# Nanobody variants against Arabidopsis SPH13

The starting design is a nanobody (VHH) of 122 residues, modelled against S-protein homolog 13 (SPH13) from Arabidopsis thaliana. It meets the target with all three of its complementarity-determining regions (CDRs) and a little of its framework.

Target sequence: GRLELKNEISGVASVRKAKLAVRCWSNEDDLGWNMLKPKQSRIWKFTTMNMWPFQKTEFRCQFRSGFGTTNEDVVTVFSVKDGFRKQCGVGGDECFWVAKRDGFYLRRIVKDGGGDSRKKYVDVLKSKWVWKW

Starting design: QVQLQESGGGLVQAGGSLRLSCAASGFTFDEYIMGWYRQAPGKEREFVAAISTADRTYYADSVKGRFTISRDNAKNTVYLQMNSLKPEDTAVYYCATIAFDFEDYEFKFDHWGQGTQVTVSS

Here is the predicted structure of the unmutated complex.
Amino acid sequence: GRLELKNEISGVASVRKAKLAVRCWSNEDDLGWNMLKPKQSRIWKFTTMNMWPFQKTEFRCQFRSGFGTTNEDVVTVFSVKDGFRKQCGVGGDECFWVAKRDGFYLRRIVKDGGGDSRKKYVDVLKSKWVWKW
Amino acid sequence: QVQLQESGGGLVQAGGSLRLSCAASGFTFDEYIMGWYRQAPGKEREFVAAISTADRTYYADSVKGRFTISRDNAKNTVYLQMNSLKPEDTAVYYCATIAFDFEDYEFKFDHWGQGTQVTVSS
């Protein structure tokens, strides 16, 4: 499987407002808080990460932007459960998430016309940025 | 240079109303969460209200139903409408920006003004 988190926050006056803080974990690994610069991605490939201990592979994250947080503080960004897999689009083995100025989006592949040059994406809003202390 | 200028404070009888204004300059106003805090002599700062960049509002329990925060991005101004004022509301009121600190990974008050005094008599 493949998970990508990309920071596409743009159209802002300063770089500080375009930064994204992320903290992601699986059952055994918590990498703590990390900062993504504008246009920067973080990518996980599960077969290369040797995630054998988990019959139920799941990644969860917290997000903080210059505009706030996600509505739910902890967001599941990848799961092997059938209901979750289908949300990521064709195949369900790759999930792509994008932070934008107005919120946090799932990027789904909705047409697979045979090869990368024919793929189409739809960005589905999952949470506007909200704010809580 | 960031500037925040509060106005509209004064002396008012209990049960009365005041409207505070905060004129902002030196930054891109619509990119910032704006808020109000207050401080009475000898006490710590108290969060009062905040308004997000998407116009969602947040209030301390002590002021819910009595105070209303709003913003006008065209005028770079934040407002605090204060109704049903009580002597316990007596404080200096500060307009502030709220920003995420990427060193501590928490939201904090970032910039604030000189404050405006609100005094509520019984």
């Amino acid at each position: 499987g493949r998970l990508e988190l990309k920071n596409e926050i743009s159209g802002v006056a300063s770089v500080r407002k375009a930064k994204l803080a992320v903290r992601c974990w699986s059952n055994e690994d918590d990498l703590g808080w990390n900062m993504l610069k504008p246009k920067q991605s973080r990518i996980w490939k599960f077969t290369t990460m040797n995630m054998w201990p988990f019959q139920k592979t799941e990644f969860r994250c917290q997000f903080r932007s210059g505009f706030g947080t996600t509505n739910e503080d902890v967001v599941t960004v990848f799961s092997v459960k059938d209901g979750f897999r289908k949300q990521c689009g064709v195949g369900g083995d790759e999930c792509f998430w994008v932070a934008k100025r107005d919120g946090f989006y799932l990027r789904r592949i909705v047409k697979d016309g045979g090869g990368d040059s024919r793929k189409k994406y739809v960005d589905v809003l999952k949470s506007k940025w909200v704010w809580k202390w | 240079q960031v500037q925040l200028q509060e106005s509209g404070g004064g002396l008012v009888q209990a049960g009365g109303s005041l409207r505070l204004s905060c004129a902002a300059s030196g930054f891109t106003f619509d990119e910032y969460i704006m808020g109000w805090y207050r401080q009475a002599p000898g006490k710590e700062r108290e969060f009062v209200a905040a308004i997000s960049t998407a116009d969602r509002t947040y209030y301390a329990d002590s002021v819910k139903g009595r105070f209303t925060i709003s913003r006008d991005n065209a005028k770079n101004t934040v407002y605090l409408q204060m109704n049903s004022l009580k002597p316990e509301d007596t404080a200096v009121y500060y307009c502030a920006t709220i920003a995420f600190d990427f060193e501590d990974y928490e939201f904090k008050f970032d910039h604030w003004g000189q404050g405006t005094q609100v005094t509520v008599s019984s």

Residues are numbered sequentially along each chain, without an antibody numbering scheme. All structures and statements about binding here come from computed models of the interface, and none is supported by an experiment.

In CDR1, the binder's Glu31 lies against the target's Val12, Ala13, Lys17 and Phe67 and forms a salt bridge with its Arg101. The binder's Ile33, Phe47, Ala50, Tyr58, Ile98 and Phe107 gather around the target's Trp131, and some also reach its Trp133. In CDR3, Phe100, Phe102 and Tyr105 cover the area around the target's Ala21, while Asp110 pairs with the target's Arg16. Each design below makes one or more swaps in the running best binder and is compared with it.

1. How does Ile33→Met, in CDR1, compare with the starting design? Result: Predicted binding is reduced, and the starting design remains the running best. Ile33 rests against the target's Trp131, whereas the methionine version cannot be placed reliably on the target, so its contacts are unknown. Both side chains are hydrophobic, which suggests that shape matters here: compact, branched isoleucine may fit beside the indole ring better than a longer, more flexible chain.

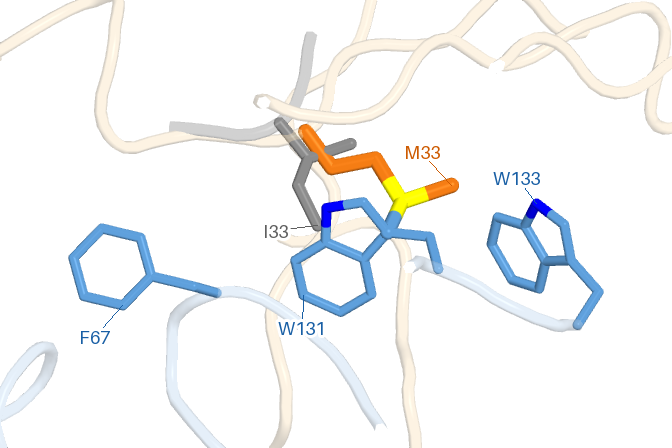
Ile33→Met is shown with the old side chain in gray, the new one in orange, and the target's Phe67, Trp131 and Trp133 in blue. These views use one predicted model apiece and draw its polar contacts as dashes; the text follows the consensus of the predictions, so the two can differ.

2. What happens when Ala54→Asn in CDR2 is combined with Tyr105→Trp in CDR3? Result: This design is predicted to bind better, and both swaps enter the running best. Ala54 has no consistent partner, while Asn54 just grazes the target's Trp129. Trp105 keeps the tyrosine's contacts with the target's Ala21 and Trp33 and extends to Asn34, as a larger ring system might. Elsewhere, the binder's Phe107 loses contact with the target's Trp133. Because the swaps arrive together, this comparison cannot credit either one.

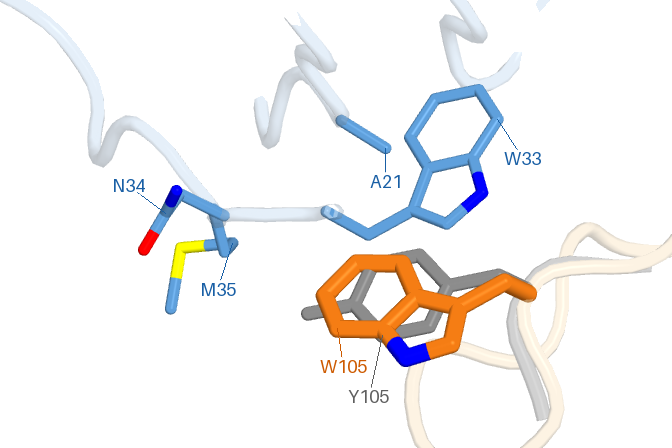
Tyr105→Trp is shown with the target's Ala21, Trp33, Asn34 and Met35.

3. What does Tyr32→Asp do in CDR1? Result: The design is far inferior by the score, so Tyr32 stays. The tyrosine lies against the target's Lys17, and with aspartate the model finds no dependable binding arrangement. An acid near a lysine can look attractive, but lysine also has a long hydrocarbon stem. The ring probably offers that stem a surface which a short, charged side chain cannot provide.

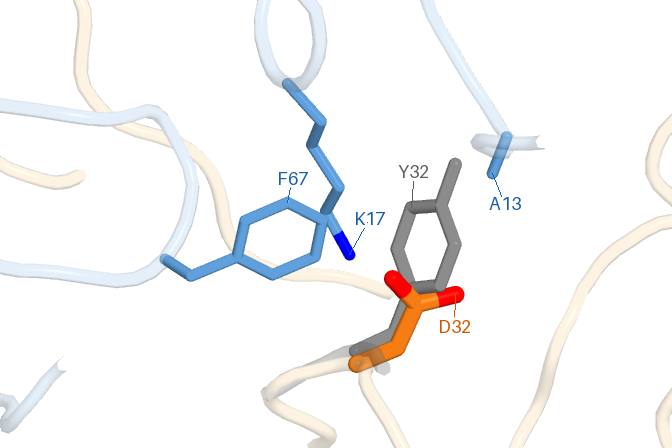
Tyr32→Asp is shown with the target's Ala13, Lys17 and Phe67, with the earlier binder overlaid on the new pose.

4. How does the design fare with Asn54→Ala, which restores the starting residue in CDR2 while keeping Trp105? Result: Predicted binding is greatly reduced, and Asn54 is retained. The asparagine only brushes the target's Trp129, yet the alanine version has no trustworthy placement. This comparison isolates position 54 and shows that it matters when Trp105 is present. So faint a contact does not explain the size of the drop.

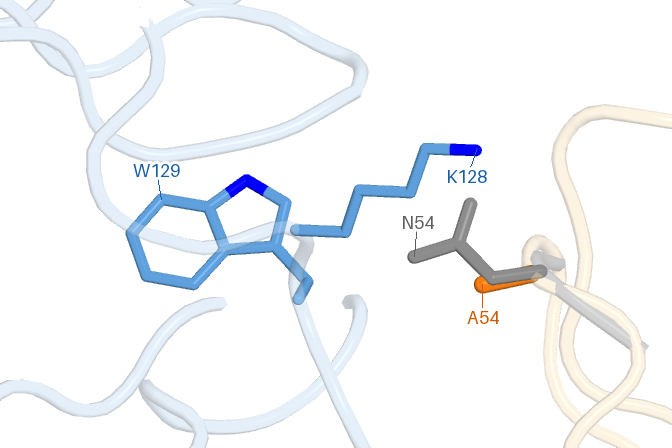
Asn54→Ala is shown with the target's Lys128 and Trp129, with the earlier binder overlaid on the new pose.

5. What is the effect of Ile33→Gln in CDR1? Result: The design is predicted to bind far worse, and the running best stands. Isoleucine's contact with the target's Trp131 gives way to a complex too uncertain to interpret. Glutamine is unbranched and flexible like methionine, and its polar amide may be costly to bury beside a tryptophan. Both swaps at this position are consistent with a preference for a compact hydrophobic side chain.

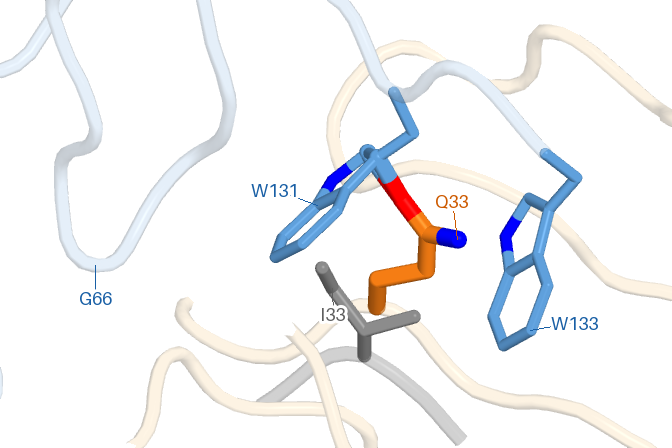
Ile33→Gln is shown with the target's Gly66, Trp131 and Trp133.

6. Where does Arg56→Phe, in CDR2, leave the design? Result: It is far superior by the score and becomes the running best. Arg56 scarcely reaches the target's Val130, whereas Phe56 lies along Val130, Trp131 and Lys132. A neutral ring plausibly covers this stretch better, and it removes a positive charge from the neighborhood of a target lysine. Other contacts shift and may contribute: the binder's Asp30 gains a salt bridge with the target's Arg101, and the binder's Ile33 meets the target's Phe67. The binder's Tyr58 now touches the target's Trp133 but gives up its hydrogen bond to the Trp131 backbone.

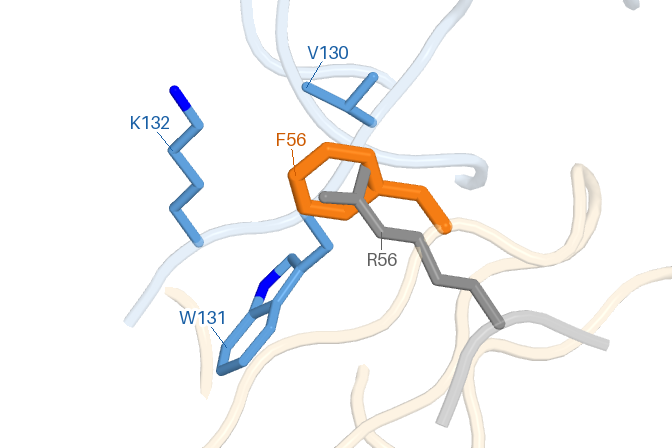
Arg56→Phe is shown with the target's Val130, Trp131 and Lys132.

7. How does Phe107→Met, in CDR3, compare with the running best? Result: Predicted binding is sharply reduced, and the swap is dropped. Phe107 sits among the target's Arg64, Gly68, Thr69 and Trp131, while the methionine version yields no reliable pose. A flat, rigid ring probably spans these residues in a way that a flexible chain cannot, even a hydrophobic one.

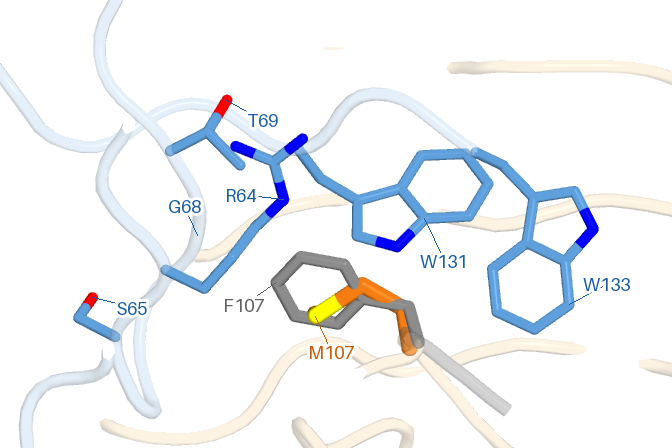
Phe107→Met is shown with the target's Arg64, Ser65, Gly68, Thr69, Trp131 and Trp133.

8. What does Phe107→Tyr do at the same position? Result: The design is predicted to bind slightly better, and Tyr107 is carried forward. Tyrosine preserves the ring's contacts with the target's Arg64, Gly68, Thr69 and Trp131 and adds hydrogen bonds to the backbone of Ser65 and Gly68. The small gain likely comes from the hydroxyl, which finds polar partners without sacrificing the aromatic packing.

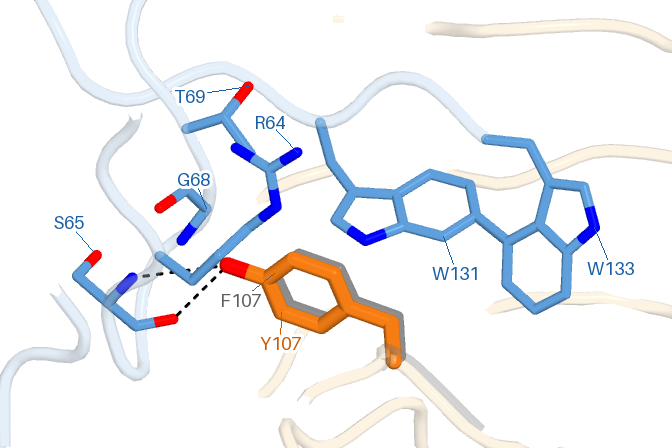
Phe107→Tyr is shown with the target's Arg64, Ser65, Gly68, Thr69, Trp131 and Trp133.

9. What follows from Ala99→Tyr in CDR3? Result: By the score, this design is far inferior, and the running best is kept. Ala99 makes only glancing contact with the target's Arg16. With tyrosine there, the model cannot settle on how the binder sits. The ring may be too bulky for the available space, although there are no dependable contacts to confirm this.

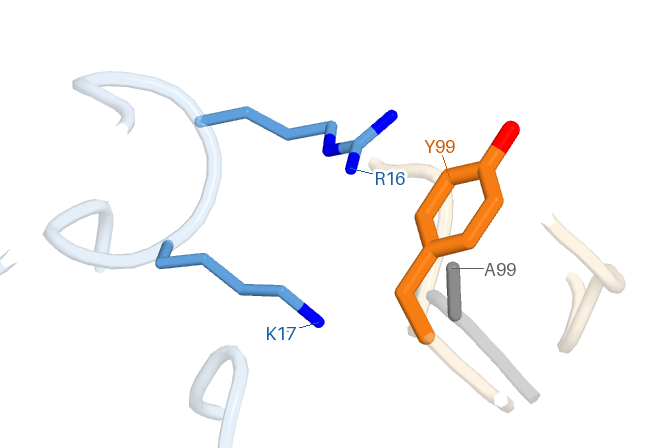
Ala99→Tyr is shown with the target's Arg16 and Lys17.

10. How does the design respond to Glu31→Phe in CDR1? Result: It is predicted to bind much worse, so Glu31 stays. In the running best, the glutamate rests on the target's Val12, Ala13 and Phe67, hydrogen-bonds to the Ala13 backbone and forms a salt bridge with Arg101. Its own backbone also hydrogen-bonds to the target's Lys17. The phenylalanine version has no convincing placement. A nonpolar ring cannot reproduce the carboxylate's interactions, which is a likely reason for the loss.

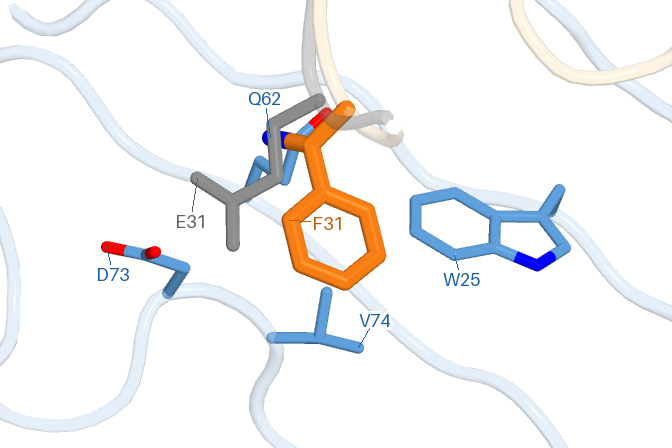
Glu31→Phe is shown with the target's Trp25, Gln62, Asp73 and Val74, with the earlier binder overlaid on the new pose.

11. What is the effect of Ala99→Asp in CDR3? Result: Predicted binding is slightly improved, making this the running best. Where alanine hardly meets the target's Arg16, aspartate lies against it and forms salt bridges with both Arg16 and Lys17. The binder's Tyr32 also regains its contact with the target's Lys17, which had lapsed in the running best. A short acid appears to suit this basic pair, supplying opposite charge without the bulk of tyrosine.

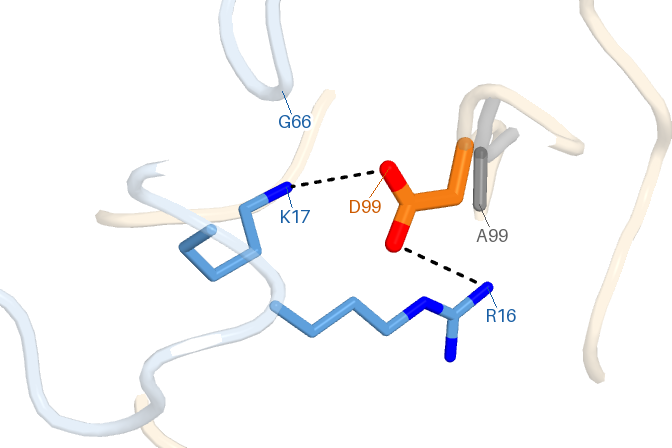
Ala99→Asp is shown with the target's Arg16, Lys17 and Gly66.

12. How does Thr28→Leu, in CDR1, fare? Result: Predicted binding is essentially unchanged, and the swap is not adopted. Leucine turns threonine's marginal contact with the target's Ala13 into fuller packing. However, the binder's Asp30 loses its salt bridge with the target's Arg101, and the binder's Glu31 and Tyr32 lose touch with the target's Phe67 and Lys17, respectively. The local gain may be offset by these losses along the loop.

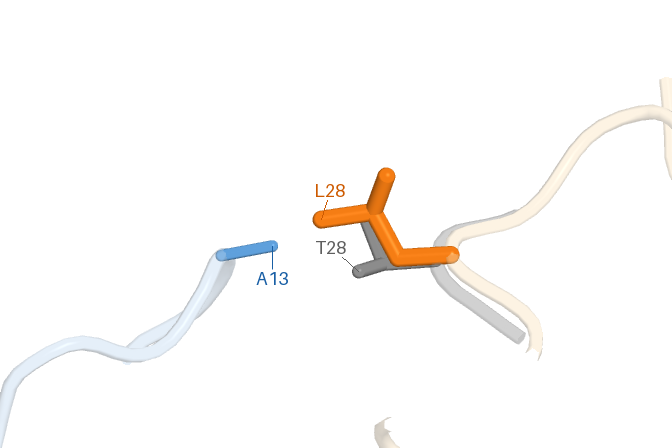
Thr28→Leu is shown with the target's Ala13.

13. What happens when Thr28→Phe in CDR1 is paired with Asp110→Gln in CDR3? Result: The design is about level by the score, and neither swap is kept. Phe28 settles against the target's Ala13, which threonine only skims. Gln110 has no stable partner, so Asp110's salt bridge with the target's Arg16 is gone. The binder's Asp30 and Glu31 both lose their salt bridges with the target's Arg101, and Glu31 also leaves the target's Phe67. The swaps could offset each other or could each matter little, and this design cannot distinguish the two possibilities.

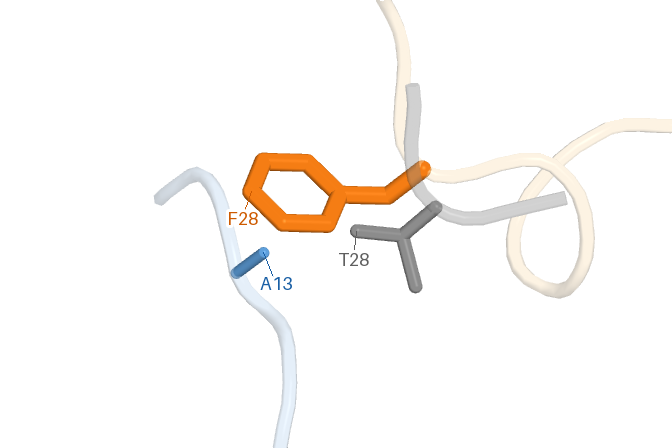
Thr28→Phe is shown with the target's Ala13.

14. What does Asn54→Phe do in CDR2? Result: The design is predicted to bind about as well as the running best, which keeps Asn54. In that model, the asparagine now hydrogen-bonds to the backbone of the target's Trp129. Phenylalanine instead lies against the target's Asp102 and Trp129. The backbone of the binder's Phe100 gains a hydrogen bond to the target's Arg16, while the binder's Asp30 loses its salt bridge with the target's Arg101. Position 54 seems able to work through either hydrogen bonding or packing, and alanine may be too small for either.

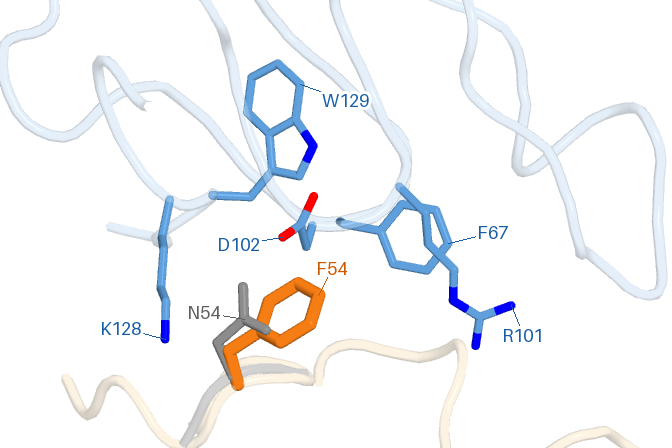
Asn54→Phe is shown with the target's Phe67, Arg101, Asp102, Lys128 and Trp129.

The best design overall is design 11, which carries Ala54→Asn, Arg56→Phe, Ala99→Asp, Tyr105→Trp and Phe107→Tyr. It is predicted to bind far better than the starting design, and its interface is modelled with confidence.

Final design: QVQLQESGGGLVQAGGSLRLSCAASGFTFDEYIMGWYRQAPGKEREFVAAISTNDFTYYADSVKGRFTISRDNAKNTVYLQMNSLKPEDTAVYYCATIDFDFEDWEYKFDHWGQGTQVTVSS

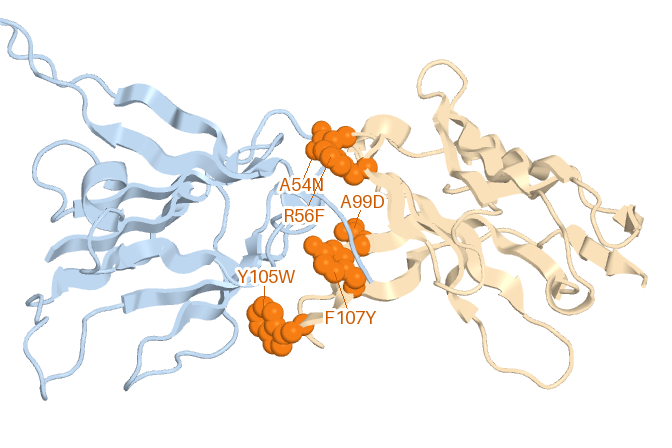
The whole final complex is shown with the target in pale blue, the binder in pale orange, and the side chains that differ from the start as orange spheres.

Against SPH13, the predictions favor a binder that surrounds the target's Trp131 and Trp133 with hydrophobic and aromatic side chains. The binder's Ile33, Phe47, Ala50, Tyr58, Ile98, Tyr107 and Phe109 fill that role. Position 33 does best with compact isoleucine, and position 107 with a ring, ideally one whose hydroxyl reaches the target's backbone. Nearby, the binder's Phe56 gives the largest single gain and, in the final model, rests on the target's Lys128 and Val130. Position 54 is served by asparagine or phenylalanine, either of which reaches the target's Trp129. The binder's Phe100, Phe102 and Trp105 cover the patch around the target's Ala21, though their individual contributions are not established.

The predictions also favor acids facing the target's basic residues: the binder's Glu31, joined by Asp30, at the target's Arg101, and its Asp99 at the target's Arg16 and Lys17, with Asp110 also at Arg16. Charge alone is an incomplete guide, since binder position 32 prefers tyrosine to aspartate beside that same lysine. In the binder, the models argue against methionine or glutamine at 33, methionine at 107, alanine at 54, aspartate at 32, phenylalanine at 31 and tyrosine at 99. Larger hydrophobic side chains at 28 add local contact, but the designs carrying them show no gain in predicted binding.